The target was the polymer-forming cytoskeletal protein from Fusobacterium.

Target sequence: MAVFSRNDKATDTNFSGKEITNIASESEVKGDFKIAGNLQVDGKVSGKIYCNSEVVLSKTSVCDGSIIARKITVQGKYTGHLEADYIELIDNCVVSGEIISNRILMKEGVIFEGTSKHREAFLPDKNIILEIEKKK

Starting nanobody, numbered sequentially along the chain: QVQLQESGGGLVQPGGSLRLSCTASESLDDIAYAGWYRQISGKERELVARIFIVGGDTDYSDSVKGRFTITRDNTKNTVYLQMNSLKRGDTAVYYCNALVEGPDPYENIWGQGTQVTVSS

Backbone model:
Amino acid sequence: MAVFSRNDKATDTNFSGKEITNIASESEVKGDFKIAGNLQVDGKVSGKIYCNSEVVLSKTSVCDGSIIARKITVQGKYTGHLEADYIELIDNCVVSGEIISNRILMKEGVIFEGTSKHREAFLPDKNIILEIEKKK
Amino acid sequence: QVQLQESGGGLVQPGGSLRLSCTASESLDDIAYAGWYRQISGKERELVARIFIVGGDTDYSDSVKGRFTITRDNTKNTVYLQMNSLKRGDTAVYYCNALVEGPDPYENIWGQGTQVTVSS
Repeated sequence: MAVFSRNDKATDTNFSGKEITNIASESEVKGDFKIAGNLQVDGKVSGKIYCNSEVVLSKTSVCDGSIIARKITVQGKYTGHLEADYIELIDNCVVSGEIISNRILMKEGVIFEGTSKHREAFLPDKNIILEIEKKK
Repeated sequence: QVQLQESGGGLVQPGGSLRLSCTASESLDDIAYAGWYRQISGKERELVARIFIVGGDTDYSDSVKGRFTITRDNTKNTVYLQMNSLKRGDTAVYYCNALVEGPDPYENIWGQGTQVTVSS
């Protein structure tokens, strides 16, 4: 049995000590999911996801439906509703639909088509308000 | 349609304790998360605590961490906020909140609020 040593700087998957559910890249799954812990999606998921921690839609993912979590990171293709305290759109991801969050990070090169709404301050982070108003 | 009813507010001296209750009109199993916000007079409503219904994971604002504990009882469709070591700065109207399925496809539901007053 080989043991691999990896530097995982390339992923933003430092989940907070909770178990990880992983949907592999060749998988296609439909349904309603209630995940106690972290979720990483490398494959195709359609449906409703309630996750009590962090969701990563990796670069190979193609997902549609709705996701509610503490944090959502999108690197793949997503259509539908995303709702979390923190949402990160990175790695040239493609997102279509509705985002509801306290704080959004969008890296250069992402494609977003749809609406983004600020949710009432679940975590009082004045930096998000200042970025919206920084504006002048 | 889910409705939330708070109870347990009142007058307490500094250093004292109170327990707030929030009862949902429907099963908690169909709610993504529930929590407590507060509004201190003259300020915007702020998060106090949240509990995810699946798995029971919790969040607390920095101002209450270590003093407040959020818990749930699914058999009573009730979420509790145990508030210990209360300070005058905790005086506020406390609102229960839940995130439920709705037309968009989720919506926040709020209770009417309960007053907590910390005063000697």

All structures and outcomes here were predicted by computation, and none was tested by experiment.

Trial 1 made the mutation Asp59Asn in the binder's CDR2, and it scored below the starting design, which remained the baseline. Asp59 had formed a salt bridge with target Arg70 while lying near the like-charged target Asp85. With asparagine, the binder could not be placed confidently. The amide kept the shape but dropped the charge, suggesting that attraction to the arginine outweighed any repulsion.

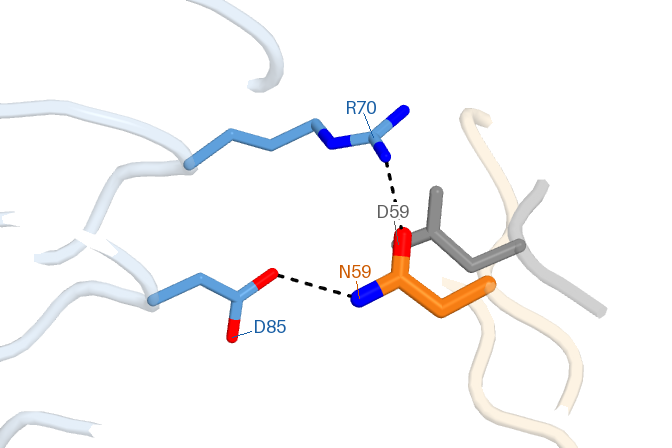
Asp59Asn beside target Arg70 and Asp85, with the old side chain in gray, the new one in orange and target residues in blue. Dashes in these pictures mark polar contacts in a single prediction; the text follows the consensus of the predictions, so the two can differ.

Trial 2, Glu101Phe in CDR3, was inferior to the baseline by the score. The glutamate had made a salt bridge to target Lys48 and a hydrogen bond to target Tyr50. A phenyl ring could supply neither, which may be why no reliable binding mode emerged.

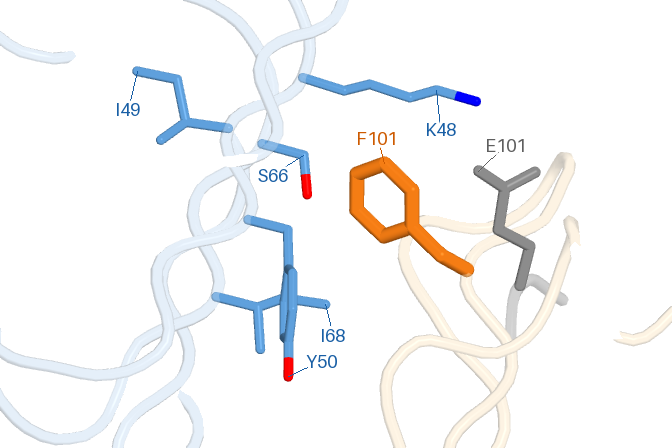
Glu101Phe with target Lys48, Tyr50, Ser66 and Ile68.

Trial 3 introduced Asp57Tyr in CDR2, and the predicted effect was negative. Asp57 had paired with the positive charges of target Lys18 and Arg70 and rested against target Asn52. The variant's position on the target was uncertain. A bulky neutral ring was probably a poor substitute for a small acid among basic side chains.

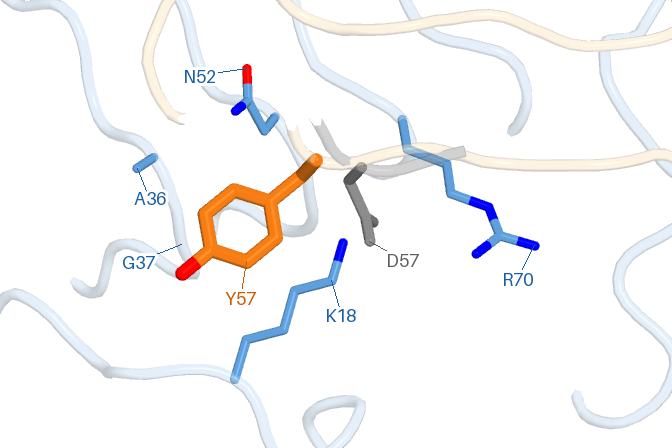
Asp57Tyr with target Lys18, Asn52 and Arg70.

In trial 4, Asp30Lys in CDR1 scored above the baseline and was carried forward. Old and new side chains alike only grazed target Tyr50, and elsewhere binder Tyr33 lost its hydrogen bond to target Arg119. The contacts did not explain the gain from this charge reversal at the rim of the interface.

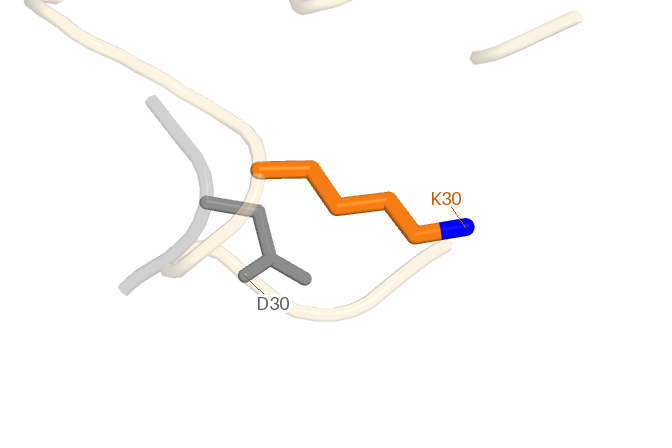
Asp30Lys, with no target residue near enough to be drawn.

Trial 5 tested Asp29Trp, next door in CDR1, and the calculation disfavored it. In the baseline, Asp29 made only glancing contact with target Lys34 and Tyr50, whereas tryptophan lay against Lys34. The added packing brought no net benefit, perhaps because an acid suited the neighborhood of that lysine better than a large hydrophobic ring.

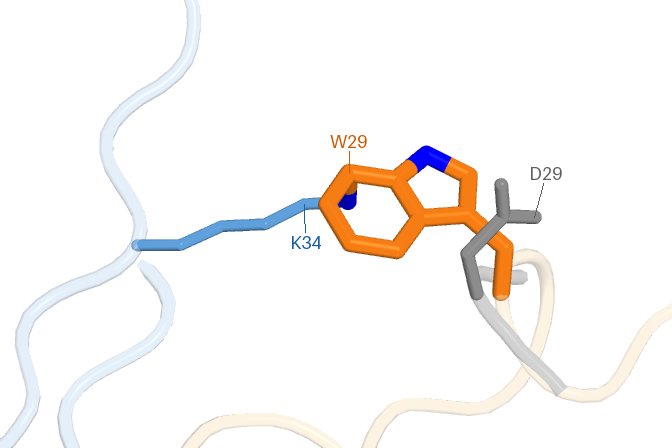
Asp29Trp beside target Lys34.

Trial 6, Glu101Met in CDR3, scored far below the baseline. Glu101 had leaned on target Tyr50, hydrogen-bonded to it and formed a salt bridge with target Lys48. The methionine variant gave no dependable model of the complex. Since a flexible nonpolar chain and an aromatic ring had each lost ground here, the carboxylate itself seemed to matter.

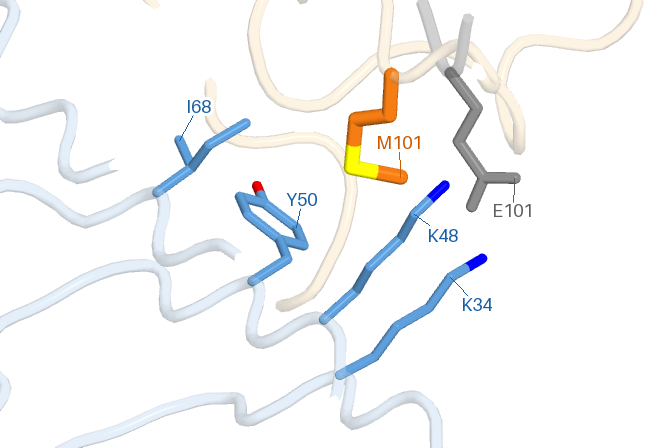
Glu101Met with target Lys34, Lys48, Tyr50 and Ile68.

Trial 7 made Val54Ile in CDR2, with a negative predicted effect. Valine had packed against target Lys34 and Tyr50, and its backbone had hydrogen-bonded to target Asn52. Isoleucine kept all but the Tyr50 contact. Target Arg70 gained packing from binder Asp57 and a backbone hydrogen bond with binder Thr58, but binder Glu101 lost its salt bridge to target Lys48. The extra methyl group may have shifted the binder at the expense of that charge pair.

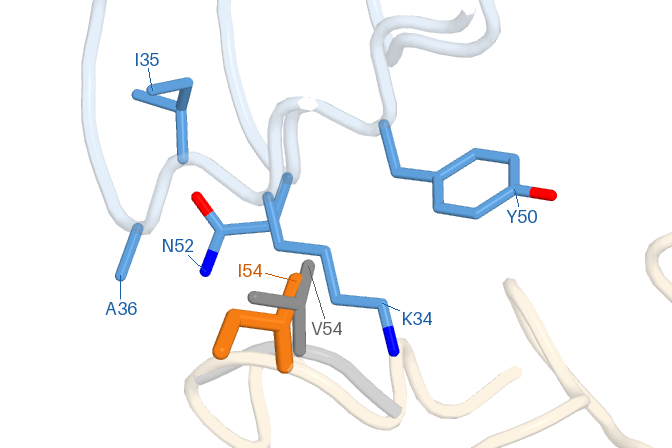
Val54Ile with target Lys34, Ile35, Ala36, Tyr50 and Asn52.

Trial 8, Val54Gly at the same position, scored about level with the baseline and was not kept. Glycine gave up the valine's packing and its backbone hydrogen bond to target Asn52, and merely brushed target Lys34. The binder also sat differently on the target, so the tie did not show that valine was dispensable in the original arrangement.

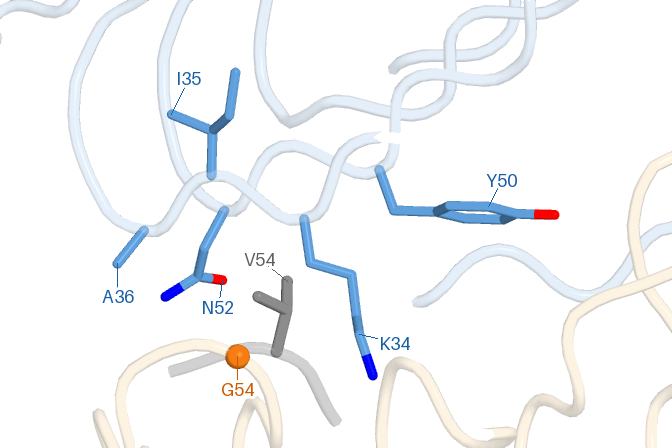
Val54Gly with target Lys34, Ile35, Ala36, Tyr50 and Asn52.

In trial 9, Phe52Met in CDR2 was strongly disfavored by the calculation. The phenyl ring had lain against target Asn52 and Arg70, and without it the prediction found no convincing placement. Amide and guanidinium groups are flat and pack well on an aromatic face, which a flexible methionine probably could not imitate.

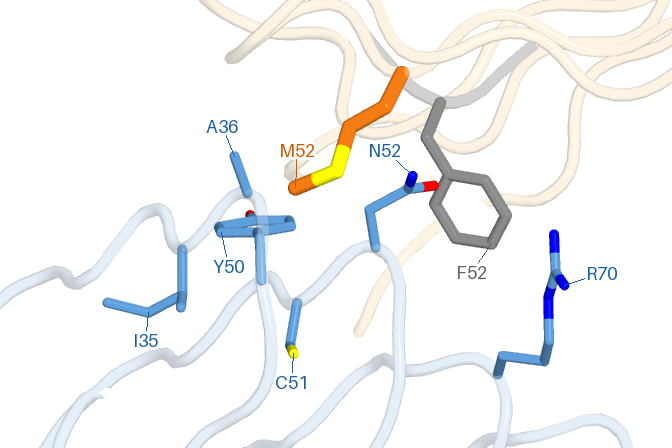
Phe52Met with target Ala36, Tyr50, Asn52 and Arg70.

Trial 10 brought Arg50Tyr into CDR2, and the result was far inferior by the score. Binder Arg50 had formed a salt bridge with target Asp85 and packed against target Phe122, despite the nearby positive charges of target Arg70 and Arg119. With tyrosine, the complex was poorly defined. Any relief from repulsion apparently failed to repay the loss of the arginine's contacts.

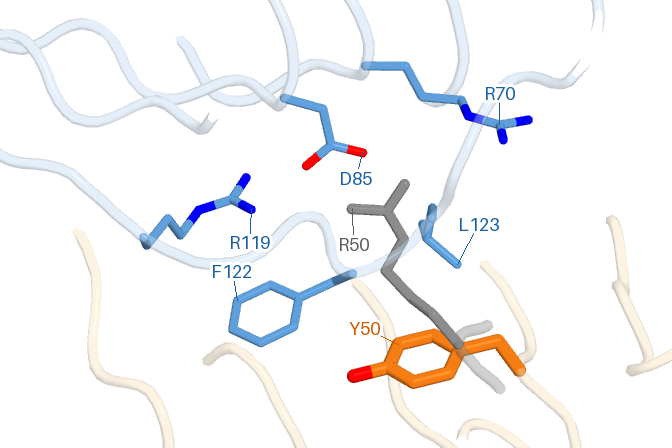
Arg50Tyr with target Arg70, Asp85, Arg119 and Phe122.

Trial 11 tried Arg50Gln, and the predicted effect was large and negative. Again the binder had no trustworthy position. Glutamine is slim and polar, so the bulk of a ring could not account for both results. The simpler inference was that this site needed a long, positive side chain able to reach target Asp85 and lie along target Phe122.

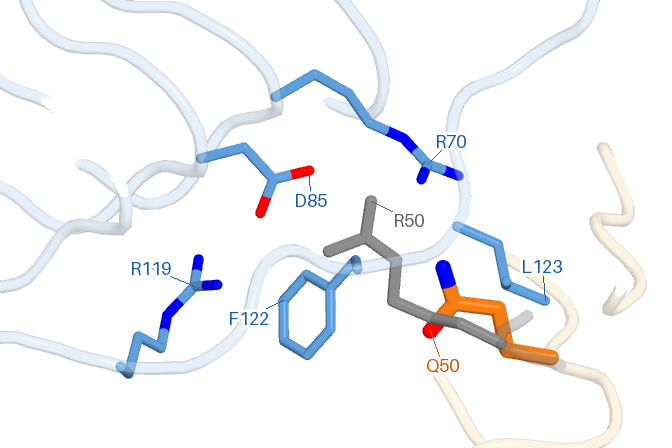
Arg50Gln with target Arg70, Asp85, Arg119 and Phe122.

Trial 12, Tyr33Pro in CDR1, scored far below the baseline. Tyr33 had covered target Ile68, a hydrophobic residue on a strand, and the variant could not be positioned with confidence. Proline removed the aromatic ring, took away a backbone hydrogen-bond donor and constrained the loop, and any of these could have contributed.

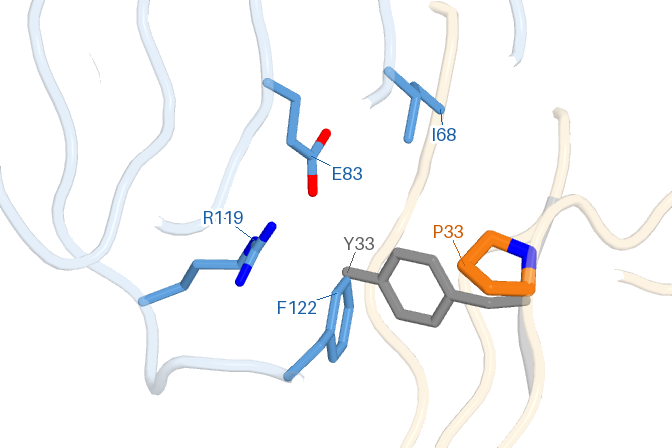
Tyr33Pro with target Ile68, Glu83, Arg119 and Phe122.

Trial 13 made Leu99Ser in CDR3, and the predicted effect was roughly neutral, so leucine stayed. Leucine had packed against target Ile68 and Glu83, whereas serine hydrogen-bonded to Glu83. Binder Tyr33 gained contact with target Glu83 and a hydrogen bond to target Arg119, and binder Val54 reached target Ala36, while binder Asp57 came away from target Asn52. The new interactions seemed to balance the lost packing.

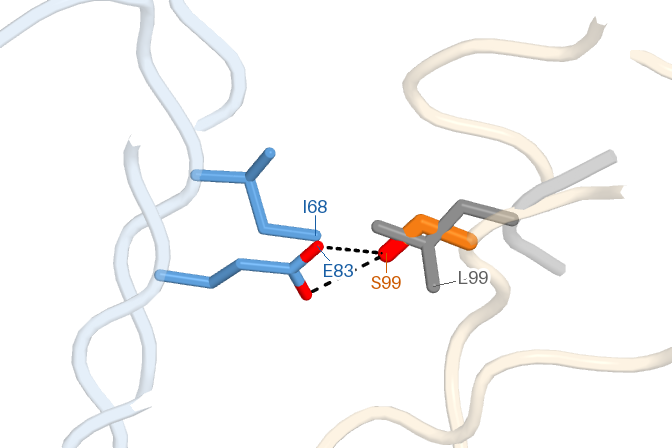
Leu99Ser beside target Ile68 and Glu83.

In trial 14, Val100Ala in CDR3 was favored by the calculation and joined Asp30Lys in the baseline. Neither valine nor alanine touched the target consistently. Elsewhere, binder Asp59 no longer sat close to the like-charged target Asp85. A small adjustment may have eased that repulsion, but no direct contact accounted for the gain.

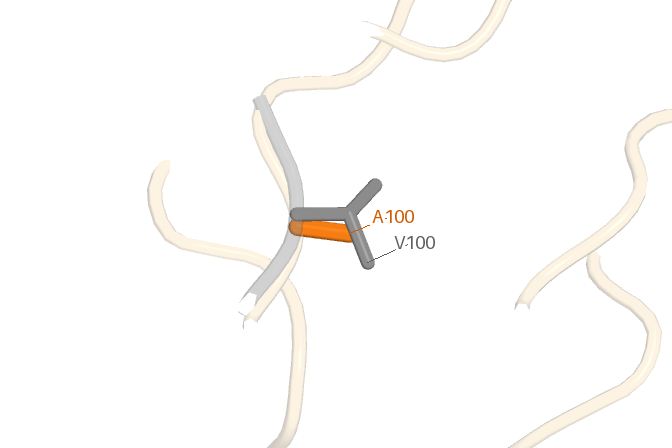
Val100Ala, with no target residue near enough to be drawn.

Trial 15, Asp59Tyr in CDR2, was far inferior to the baseline by the score. Asp59 had held its salt bridge to target Arg70 and also touched target Phe122. Tyrosine might have offered aromatic packing, yet no well-defined complex was predicted. As with asparagine, the missing negative charge was a likely cause, perhaps compounded here by bulk.

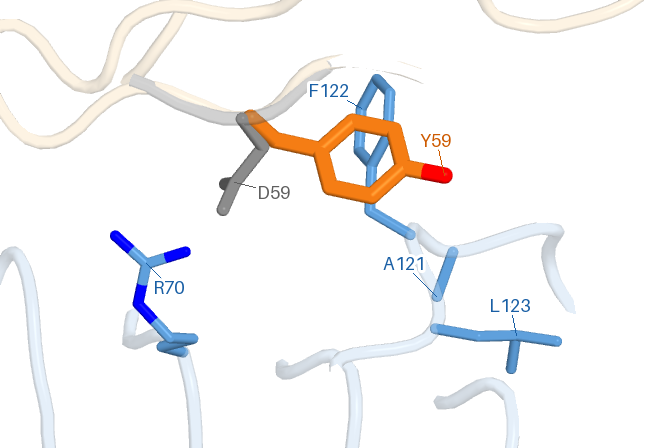
Asp59Tyr laid onto the earlier design's pose, with target Arg70, Ala121, Phe122 and Leu123.

Trial 16 introduced Ala32Pro in CDR1, which was superior by the score and entered the baseline. Alanine had contacted target Ile68, and proline extended that packing to target Tyr50. Binder Tyr106 gained a hydrogen bond to the same tyrosine, although binder Glu101 stopped packing against it and binder Asp29 lost a salt bridge that it had by then formed with target Lys34. The proline ring probably covered this hydrophobic patch more fully, and may also have stiffened the loop.

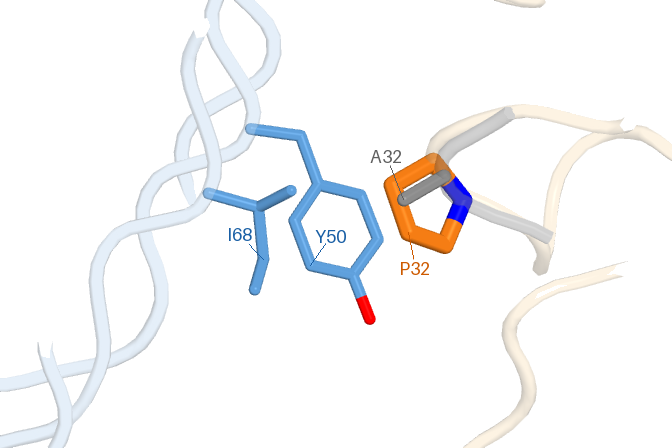
Ala32Pro beside target Tyr50 and Ile68.

Trial 17, Tyr106Trp in CDR3, scored below the baseline. Tyr106 had nestled against target Tyr50, Ser66, Ile68 and His81, with hydrogen bonds to Tyr50 and Ser66. Tryptophan kept much of this but lost the hydrogen bond to Tyr50 and the packing against Ser66. Binder Tyr33 gained a hydrogen bond to target Glu83, while binder Asp57 lost its salt bridge to target Arg70. The larger ring seemed to fit less well and to disturb contacts farther away.

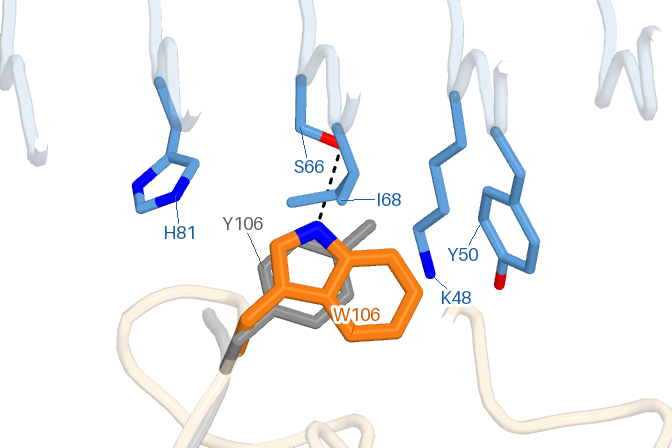
Tyr106Trp with target Tyr50, Ser66, Ile68 and His81.

The best design overall was Asp30Lys/Ala32Pro/Val100Ala. It scored far above the starting nanobody, and its interface was predicted with moderate confidence.

Final sequence: QVQLQESGGGLVQPGGSLRLSCTASESLDKIPYAGWYRQISGKERELVARIFIVGGDTDYSDSVKGRFTITRDNTKNTVYLQMNSLKRGDTAVYYCNALAEGPDPYENIWGQGTQVTVSS

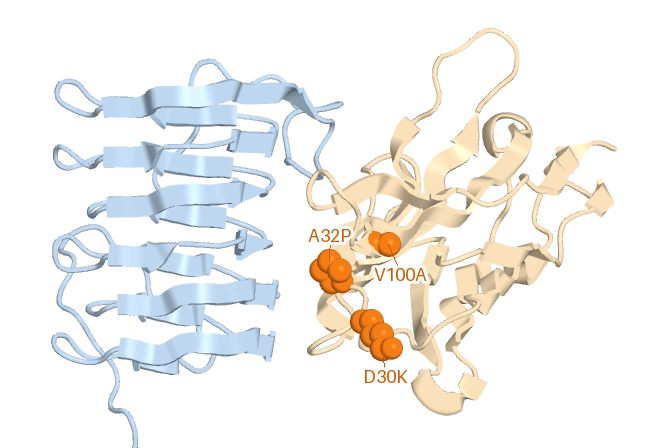
The final complex, with the target in pale blue, the binder in pale orange and the side chains that differ from the start as orange spheres.

The predictions favored a binder that matched this target's charges site by site. That meant acids at binder position 57 for target Lys18 and Arg70, at 59 for target Arg70 and at 101 for target Lys48, together with arginine at binder position 50 for target Asp85. Every neutral replacement tried at these positions was disfavored.

They also favored rings against the target's strands and adjoining loops: binder Phe52 on target Asn52 and Arg70, binder Tyr33 on target Ile68, and binder Pro32 and Tyr106 on target Tyr50 and Ile68, with Tyr106 adding hydrogen bonds. Outside the main contacts, the calculation preferred lysine at binder position 30 and alanine at 100, for unclear reasons, and it accepted either leucine or serine at 99.

By these predictions, the binder changes to avoid were neutralizing the paired charges, removing the aromatic rings at 33 or 52, and moving to the larger side chains tried at 29, 54 or 106. Proline had to be judged position by position, since it was favored at 32 and strongly disfavored at 33.